The target is cytochrome c from Pseudomonadota.

Target sequence: MSRILRNTLLAITAANALAIAPLAVSHLDDKQMMQSYRQSYLALLGLNFGPMVAMVKGEIPWDQERLEAFAEDLDTLMDVDFLRGFPPGSERGTTRAKPEIWDNKDDFANKFADLQKAVESLEDAAETGDREAIAREVAATGDACKACHDDYKSKDYLY

Starting minibinder sequence: DDDDEDDEQFESMKKLFKLMQKNFQQFLFDFFEKAAADDDDDDDDAAALAALADAAANDPEFQEQQQIYKDFYKNFQWMAEEYLKKKKN

Predicted complex (target, then binder):
């Protein structure tokens, strides 16, 4: 068996074993549903955007088909209502969201809308295959992410 | 209408869950494929799997993503059960 095929089969085995295990363990109590919702949303954002940044920086090989898939999933994610994860009372618990969000809901929503627009432009650029356009839209999307993180993301979990 | 808000919340959770399953599986595969490639010295499949488990246990980002997925899955399962109870009544 080739080393590459063996390594691929090992990776599939490990990934499937961990994907099934979540039924057995959770660290959040059931009352933290919205904290879990928004944490999952942001994790998906990072899982799709991170590889695009890495391709643009040359840290991983450019793969146009994978890049288009990441951009498509980001755009699909933007259609899911992120702000629904921030109802009153959800500022407590296991979260990295700063409480300032609940005092500045309009500004928070505006920054997320800027991110939505940036992701839409990034997805459009990804479809063209123009690497320079894609790099510009990746940078613009990263700036939108940073604008929100600078004001509203804690470095450590808040309790 | 309260029923409309419950339906929208459930639809949002379903969309997010589908994306989470897809993207988390891709994350797991990419992580373990790289870890398996870095572990070229092992001849034994059991030892290779143990090395992958060690790589996951020693990577804080991996542990954070796995915990987020576990927490979301449990909360989604709970919410789906409550939603379906309401629909039966």
């Amino acid at each position: 068996m080739s080393r590459i095929l063996r390594n691929t089969l090992l990776a599939i085995t490990a990934a499937n074993a961990l994907a099934i295990a979540p039924l057995a363990v959770s660290h959040l109590d059931d009352k933290q549903m919205m904290q879990s919702y928004r944490q999952s949303y942001l994790a998906l954002l990072g899982l799709n955007f991170g590889p695009m940044v890495a391709m643009v920086k040359g840290e991983i090989p450019w793969d146009q088909e994978r890049l288009e898939a990441f951009a498509e999933d980001l755009d699909t994610l933007m259609d899911v209502d992120f702000l629904r994860g921030f109802p009153p009372g959800s500022e407590r618990g296991t979260t990295r969201a700063k409480p300032e969000i609940w005092d500045n809901k309009d500004d928070f929503a505006n920054k997320f809308a800027d991110l939505q627009k940036a992701v839409e432009s990034l997805e459009d650029a990804a479809e063209t295959g123009d690497r320079e356009a894609i790099a510009r839209e990746v940078a613009a999307t990263g700036d939108a992410c940073k604008a929100c993180h600078d004001d509203y993301k804690s470095k450590d979990y808040l309790y | 209408d309260d029923d409309d808000e419950d339906d929208e919340q459930f639809e949002s959770m379903k969309k997010l869950f589908k994306l989470m399953q897809k993207n988390f599986q891709q994350f797991l595969f990419d992580f373990f494929e790289k870890a398996a490639a870095d572990d070229d010295d092992d001849d034994d499949d059991a030892a290779a799997l143990a090395a992958l488990a060690d790589a996951a246990a020693n990577d804080p980002e991996f542990q954070e993503q796995q915990q987020i997925y576990k927490d979301f899955y449990k909360n989604f399962q709970w919410m789906a059960e409550e939603y379906l109870k309401k629909k039966k009544n």

Every structure and change in binding described here is a computed prediction, not a measurement.

## Mutant 1

Q: How do the binder edits L19K, L28V and A48V affect the starting design, the first parent?

A: The mutant is predicted to bind much more weakly, and its position on the target is uncertain. In the parent, Leu19 lies against target Leu44, Asp73 and Leu77, while binder Leu28 meets target Ala15, Leu18 and Ala19. A charged lysine and a shorter valine probably suit these largely nonpolar patches poorly. Binder Ala48 makes little contact.

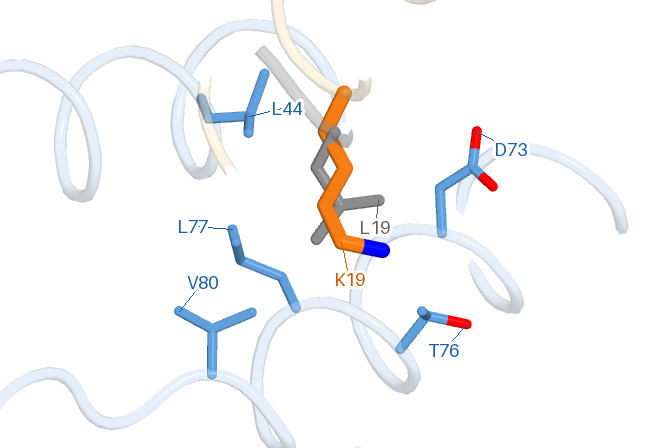
L19K near target Leu44, Asp73 and Leu77, with the old side chain gray, the new one orange and target residues blue. In every panel, a dashed line is a polar contact in that particular model; a bond that most other predictions lack is treated as absent in the text.

## Mutant 2

Q: What follows from N23Q with F29M?

A: Predicted binding is weaker, with no reliable model of the complex. Binder Asn23 hydrogen-bonds to target Asn48 and Asp73, an arrangement that glutamine's extra carbon may disturb. Binder Phe29 covers target Thr8, Ala11 and Ile12, so that edit could also contribute.

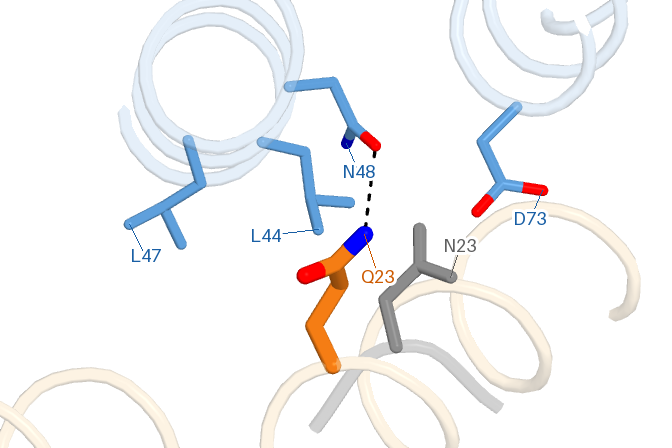
N23Q beside target Leu44, Asn48 and Asp73.

## Mutant 3

Q: How does the design fare with L16I and D71N?

A: It is predicted to bind far more weakly and cannot be placed with confidence. The parent's Leu16 nestles among target Tyr37, Tyr41, Leu44 and Val80. Isoleucine branches closer to the backbone and may fit there less well. Binder Asp71 hydrogen-bonds to target Ser26 and the His27 backbone, which asparagine might do less effectively.

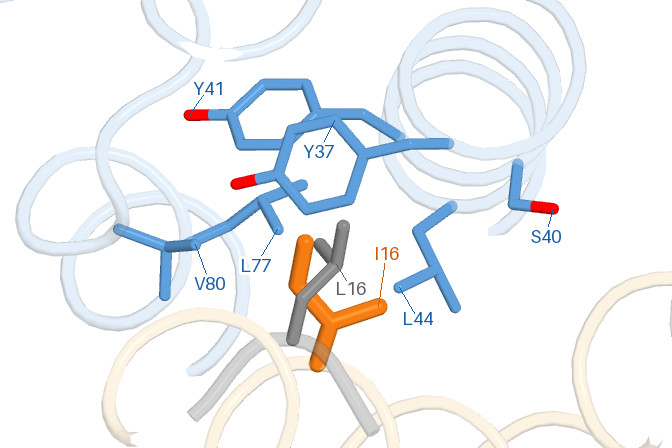
L16I among target Tyr37, Tyr41, Leu44 and Val80.

## Mutant 4

Q: What do L19N and Y69W do together?

A: Much weaker binding is predicted, and the bound arrangement is unclear. Asparagine at binder position 19 would offer a polar amide to target Leu44 and Leu77, probably a poor substitute for leucine. Binder Tyr69 only grazes target Ala19 and Pro22, though tryptophan's bulk could carry its own cost.

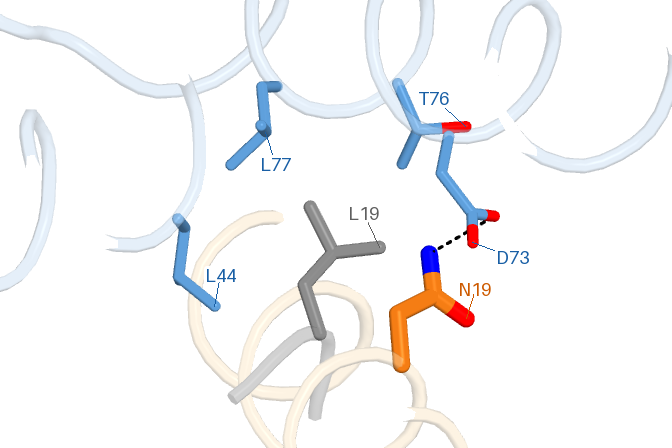
L19N near target Leu44, Asp73 and Leu77.

## Mutant 5

Q: F27W and F72W enlarge two aromatic side chains. What is the result?

A: This mutant is predicted to bind more weakly, without a dependable placement. Binder Phe27 rests on target Leu47, and binder Phe72 on target Tyr37 and Ser40, with its backbone hydrogen-bonded to target Ser36. One or both sites may lack room for tryptophan.

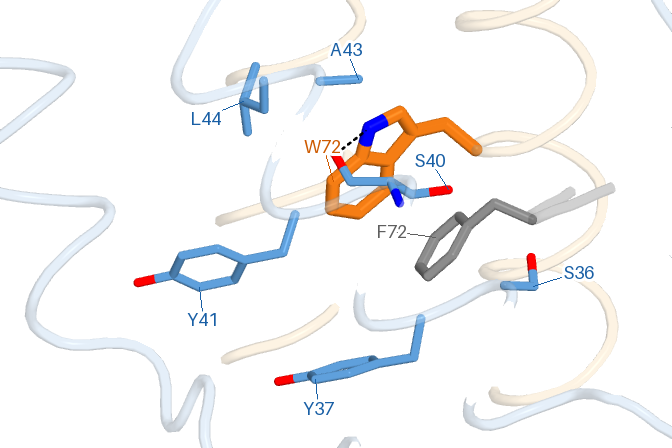
F72W beside target Ser36, Tyr37 and Ser40.

## Mutant 6

Q: What happens with L19D and D44P?

A: Binding is predicted to be far weaker, and no trustworthy complex emerges. Aspartate at binder position 19 would remove nonpolar surface and bring a negative charge near target Asp73. That seems a likelier cause than replacing binder Asp44, a loop residue that just brushes target Arg6, although proline could reshape the loop.

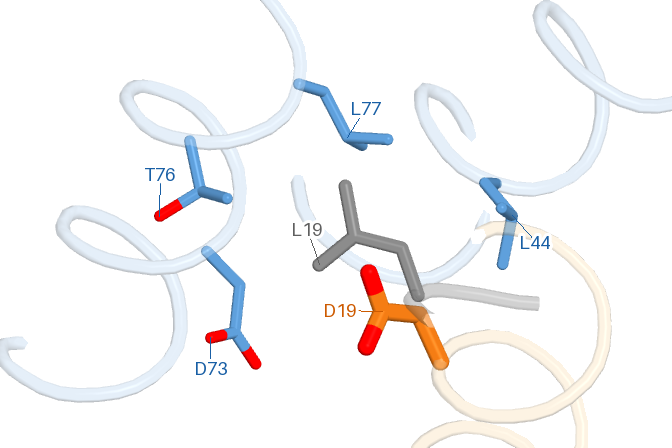
L19D near target Leu44, Asp73 and Leu77.

## Mutant 7

Q: D45N and D71N each turn an acid into an amide. How does binding respond?

A: The design is predicted to bind more weakly, in an uncertain orientation. In the parent, Asp45 forms a salt bridge with target Arg6, and binder Asp71 hydrogen-bonds to target Ser26 and the His27 backbone. Asparagine keeps the shape but drops the charge, which may weaken these polar contacts. The edits' separate effects are unknown.

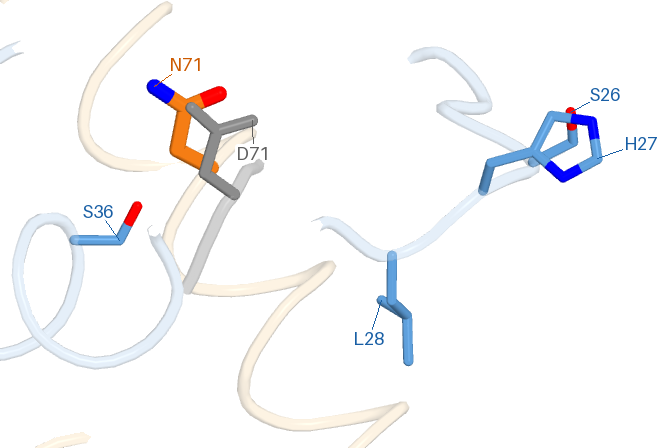
D71N beside target Ser26, His27 and Leu28.

## Mutant 8

Q: What is the effect of D39Y and I68Y?

A: The prediction is weaker binding, with the new contacts unresolved. Ile68, on the binder's third helix, sits against the small target residues Ser40 and Ala43, where a tyrosine ring may be too large. Binder Asp39 lies in a loop and hardly reaches target Arg3.

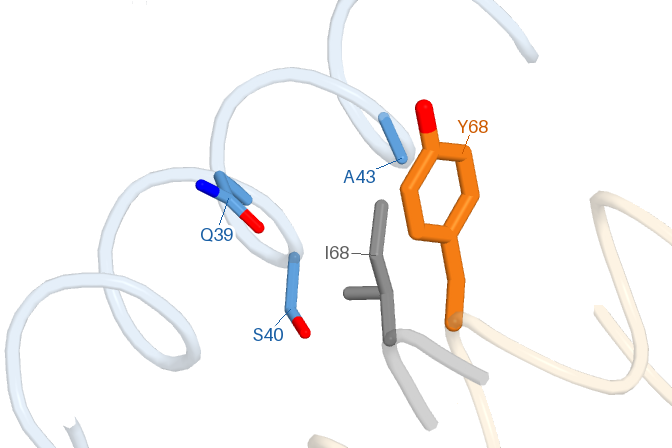
I68Y against target Gln39, Ser40 and Ala43.

## Mutant 9

Q: How does a mutant with M20F and K70Q compare with the parent?

A: It is predicted to bind much more tightly and becomes the new parent. Binder Phe20 meets target Ser40 and Leu44, as methionine did, but its broad, rigid ring may fill that space better. Binder position 70 shifts from target Pro22 to Leu23. Hydrogen bonds from binder Gln67 and Asp71 to target His27 disappear, so the contacts alone do not explain the size of the gain, and neither edit can take sole credit.

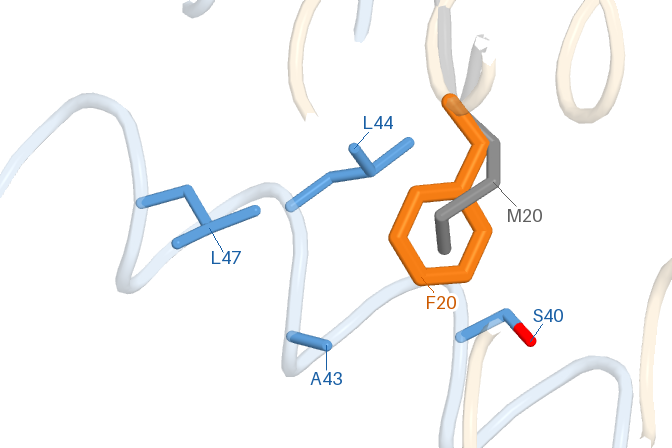
M20F against target Ser40, Ala43, Leu44 and Leu47.

## Mutant 10

Q: What comes of adding S12R and L19R?

A: The mutant is predicted to bind much more weakly, with no settled position on the target. Binder Ser12 touches target Tyr37 and hydrogen-bonds to target Arg84, so arginine there could bring crowding and repulsion. At binder position 19, arginine might pair with target Asp73, but probably cannot replace leucine's fit against target Leu44 and Leu77.

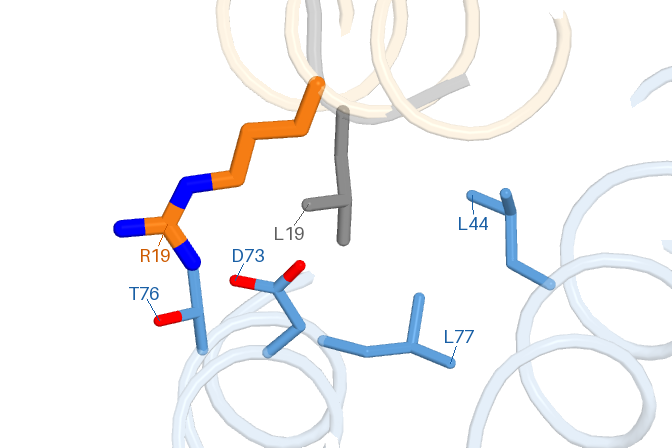
L19R laid onto the parent's pose, near target Leu44, Asp73 and Leu77.

## Mutant 11

Q: Where do E8K and Q65I take the design?

A: Tighter binding is predicted, and both edits pass into the parent. Binder Ile65 keeps glutamine's contact with target Leu47 and also reaches target Tyr159, neighbors that plausibly favor a nonpolar side chain. Binder Met13 gains contact with target Met33. E8K gives up a salt bridge to target Arg84, so that pairing appears dispensable, though the lysine itself need not be helping.

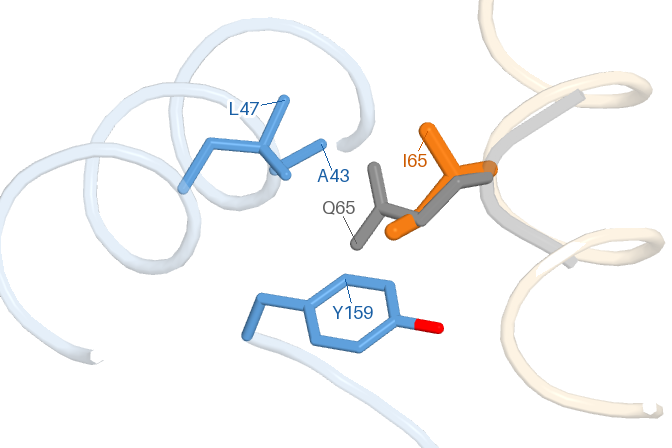
Q65I near target Ala43, Leu47 and Tyr159.

## Mutant 12

Q: What does N23Q do alongside L49A?

A: Together they weaken predicted binding. Binder Gln23 keeps the hydrogen bond to target Asn48 but loses the one to target Asp73, which also parts from binder Leu19 and Lys22. Binder Ala49 no longer reaches target Leu10. New contacts from binder Gln70, Phe72 and Asn75 apparently do not make up for these losses.

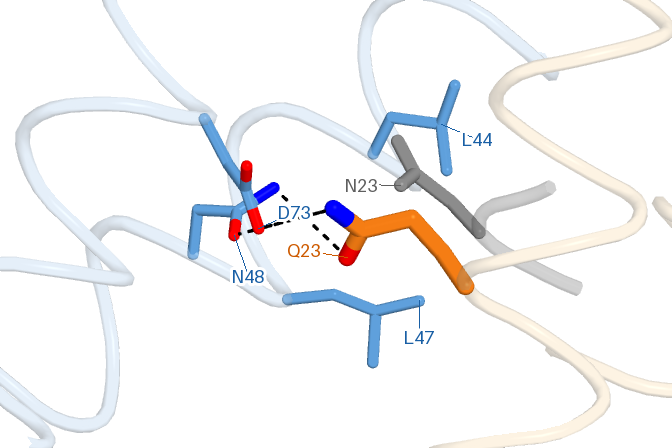
N23Q among target Leu44, Leu47, Asn48 and Asp73.

## Mutant 13

Q: How do L19E, D30E and E64I turn out?

A: This combination is predicted to bind far more weakly, and its geometry is uncertain. Glutamate at binder position 19 would face target Leu44, Leu77 and the like-charged Asp73. Lengthening binder Asp30 could also disturb its salt bridge with target Arg66, while binder Glu64 has little contact to lose. Every mutant replacing Leu19 has fared badly, which implicates that position, although it never changes alone.

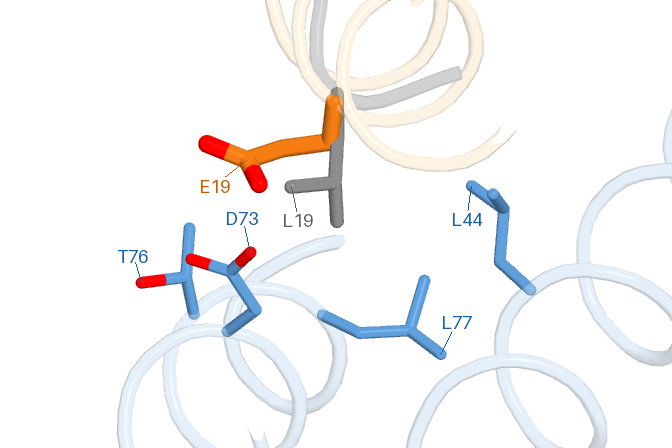
L19E laid onto the parent's pose, near target Leu44, Asp73 and Leu77.

## Mutant 14

Q: What do Q26E and D45E change?

A: Predicted binding stays about the same, and the parent is kept. Binder position 26, previously without a steady partner, now puts a negative charge near target Asp73. Binder Glu45 loses the salt bridge that aspartate made with target Arg6. Both changes look unfavorable, so the contacts do not explain the result, though water may screen these charges.

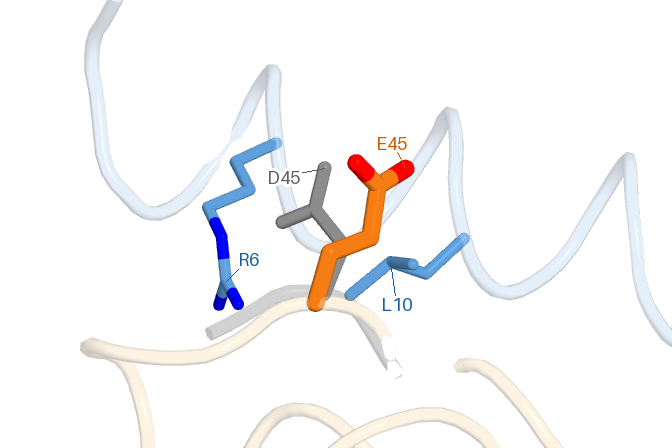
D45E near target Arg6 and Leu10.

## Mutant 15

Q: What is the outcome of Q9M, D43I and N75H?

A: The mutant is predicted to bind more tightly and takes over as parent. Where glutamine made only glancing contact, binder Met9 lies against target Met34, Tyr37 and Arg84. Binder His75 trades a hydrogen bond to target Ser36 for one to the backbone of target Lys31, and contacts target Gln32, Met33 and Ser36. Binder position 43 keeps its backbone hydrogen bond to target Arg6, while binder Asp41 gains a salt bridge to target Arg3. Any of these added contacts could contribute.

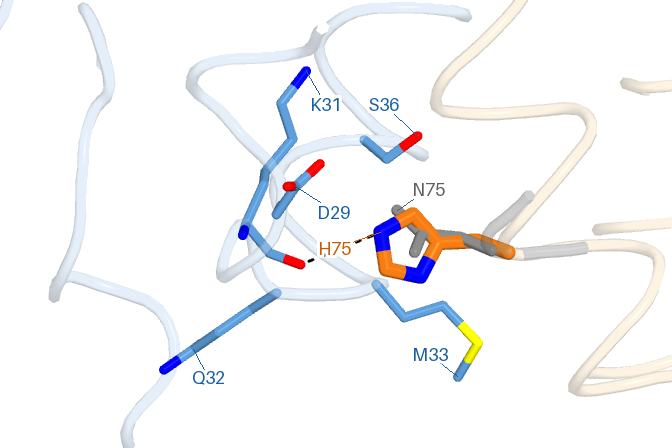
N75H beside target Lys31, Gln32, Met33 and Ser36.

## Mutant 16

Q: How does the parent respond to F29L, D71N and M79F?

A: It is predicted to bind about as tightly as before, so the edits are dropped. Binder Leu29 keeps target Ile12 and exchanges target Thr8 and Ala11 for Ala15. Binder Phe79 meets target Met33, as methionine did. Binder Asn71 leaves target Lys31, but the parent's Asp71 already lacks its original hydrogen bonds, which may be why D71N seems tolerated here.

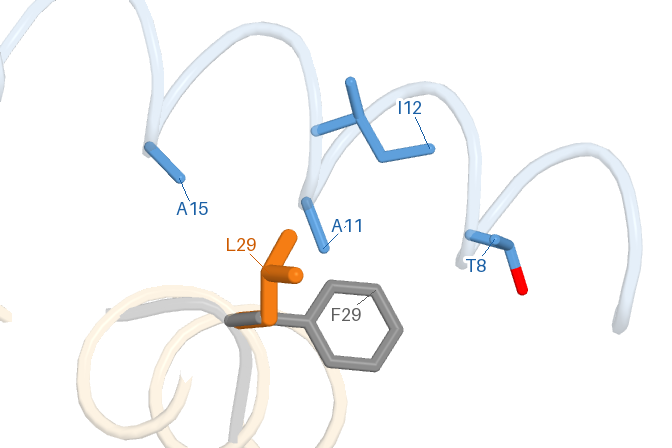
F29L near target Thr8, Ala11, Ile12 and Ala15.

## Mutant 17

Q: What results from A53L and Q77L?

A: Predicted binding is essentially unchanged, and the parent stands. Binder Leu53 reaches target Ala14 and Leu18, which alanine did not, but binder Leu49 moves from target Leu10 to Ala14, perhaps offsetting the gain. Binder position 77 has no lasting target contact before or after.

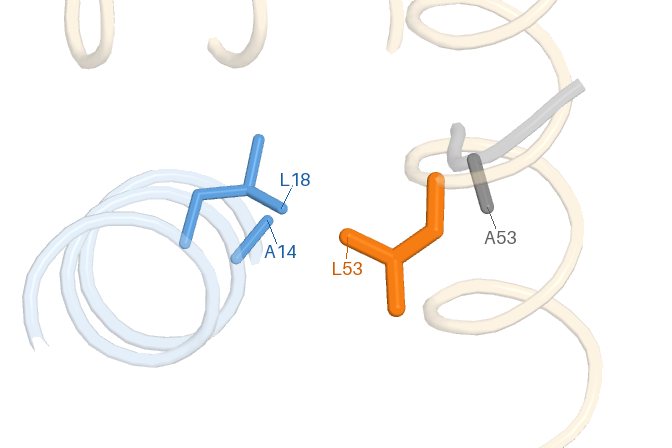
A53L beside target Ala14 and Leu18.

## The final design

The best design is mutant 15, which carries E8K, Q9M, M20F, D43I, Q65I, K70Q and N75H. It is predicted to bind much more tightly than the starting design, with a confidently modelled interface.

Final sequence: DDDDEDDKMFESMKKLFKLFQKNFQQFLFDFFEKAAADDDDDIDDAAALAALADAAANDPEFQEIQQIYQDFYKHFQWMAEEYLKKKKN

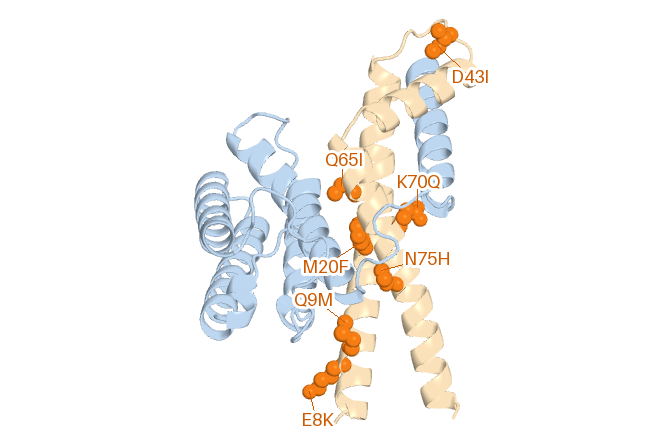
The final complex, with the target pale blue, the binder pale orange and side chains that differ from the start as orange spheres.

## What this target wants

The predictions favor a nonpolar face on the binder's first helix, with Leu16, Leu19 and Phe20 gathered around target Leu44. Beside them, the short amide of binder Asn23 suits target Asn48 and Asp73. Binder Leu28, Phe29, Phe32, Leu49 and Leu52 cover the largely nonpolar target stretch from Thr8 to Ala19.

The favored designs also place binder Met9 against target Met34 and Tyr37, binder Ile65 against target Leu47, and binder His75 by the target loop at Lys31 and Gln32. Salt bridges from binder positions 8 and 45 appear less important.

Above all, the predictions argue against charged or polar residues at binder position 19. They also disfavor mutants with isoleucine at 16, glutamine at 23, shorter side chains at 28 or 49, or bulkier aromatics at 27, 68 or 72. Because the edits always come in groups, each single-position preference remains an inference.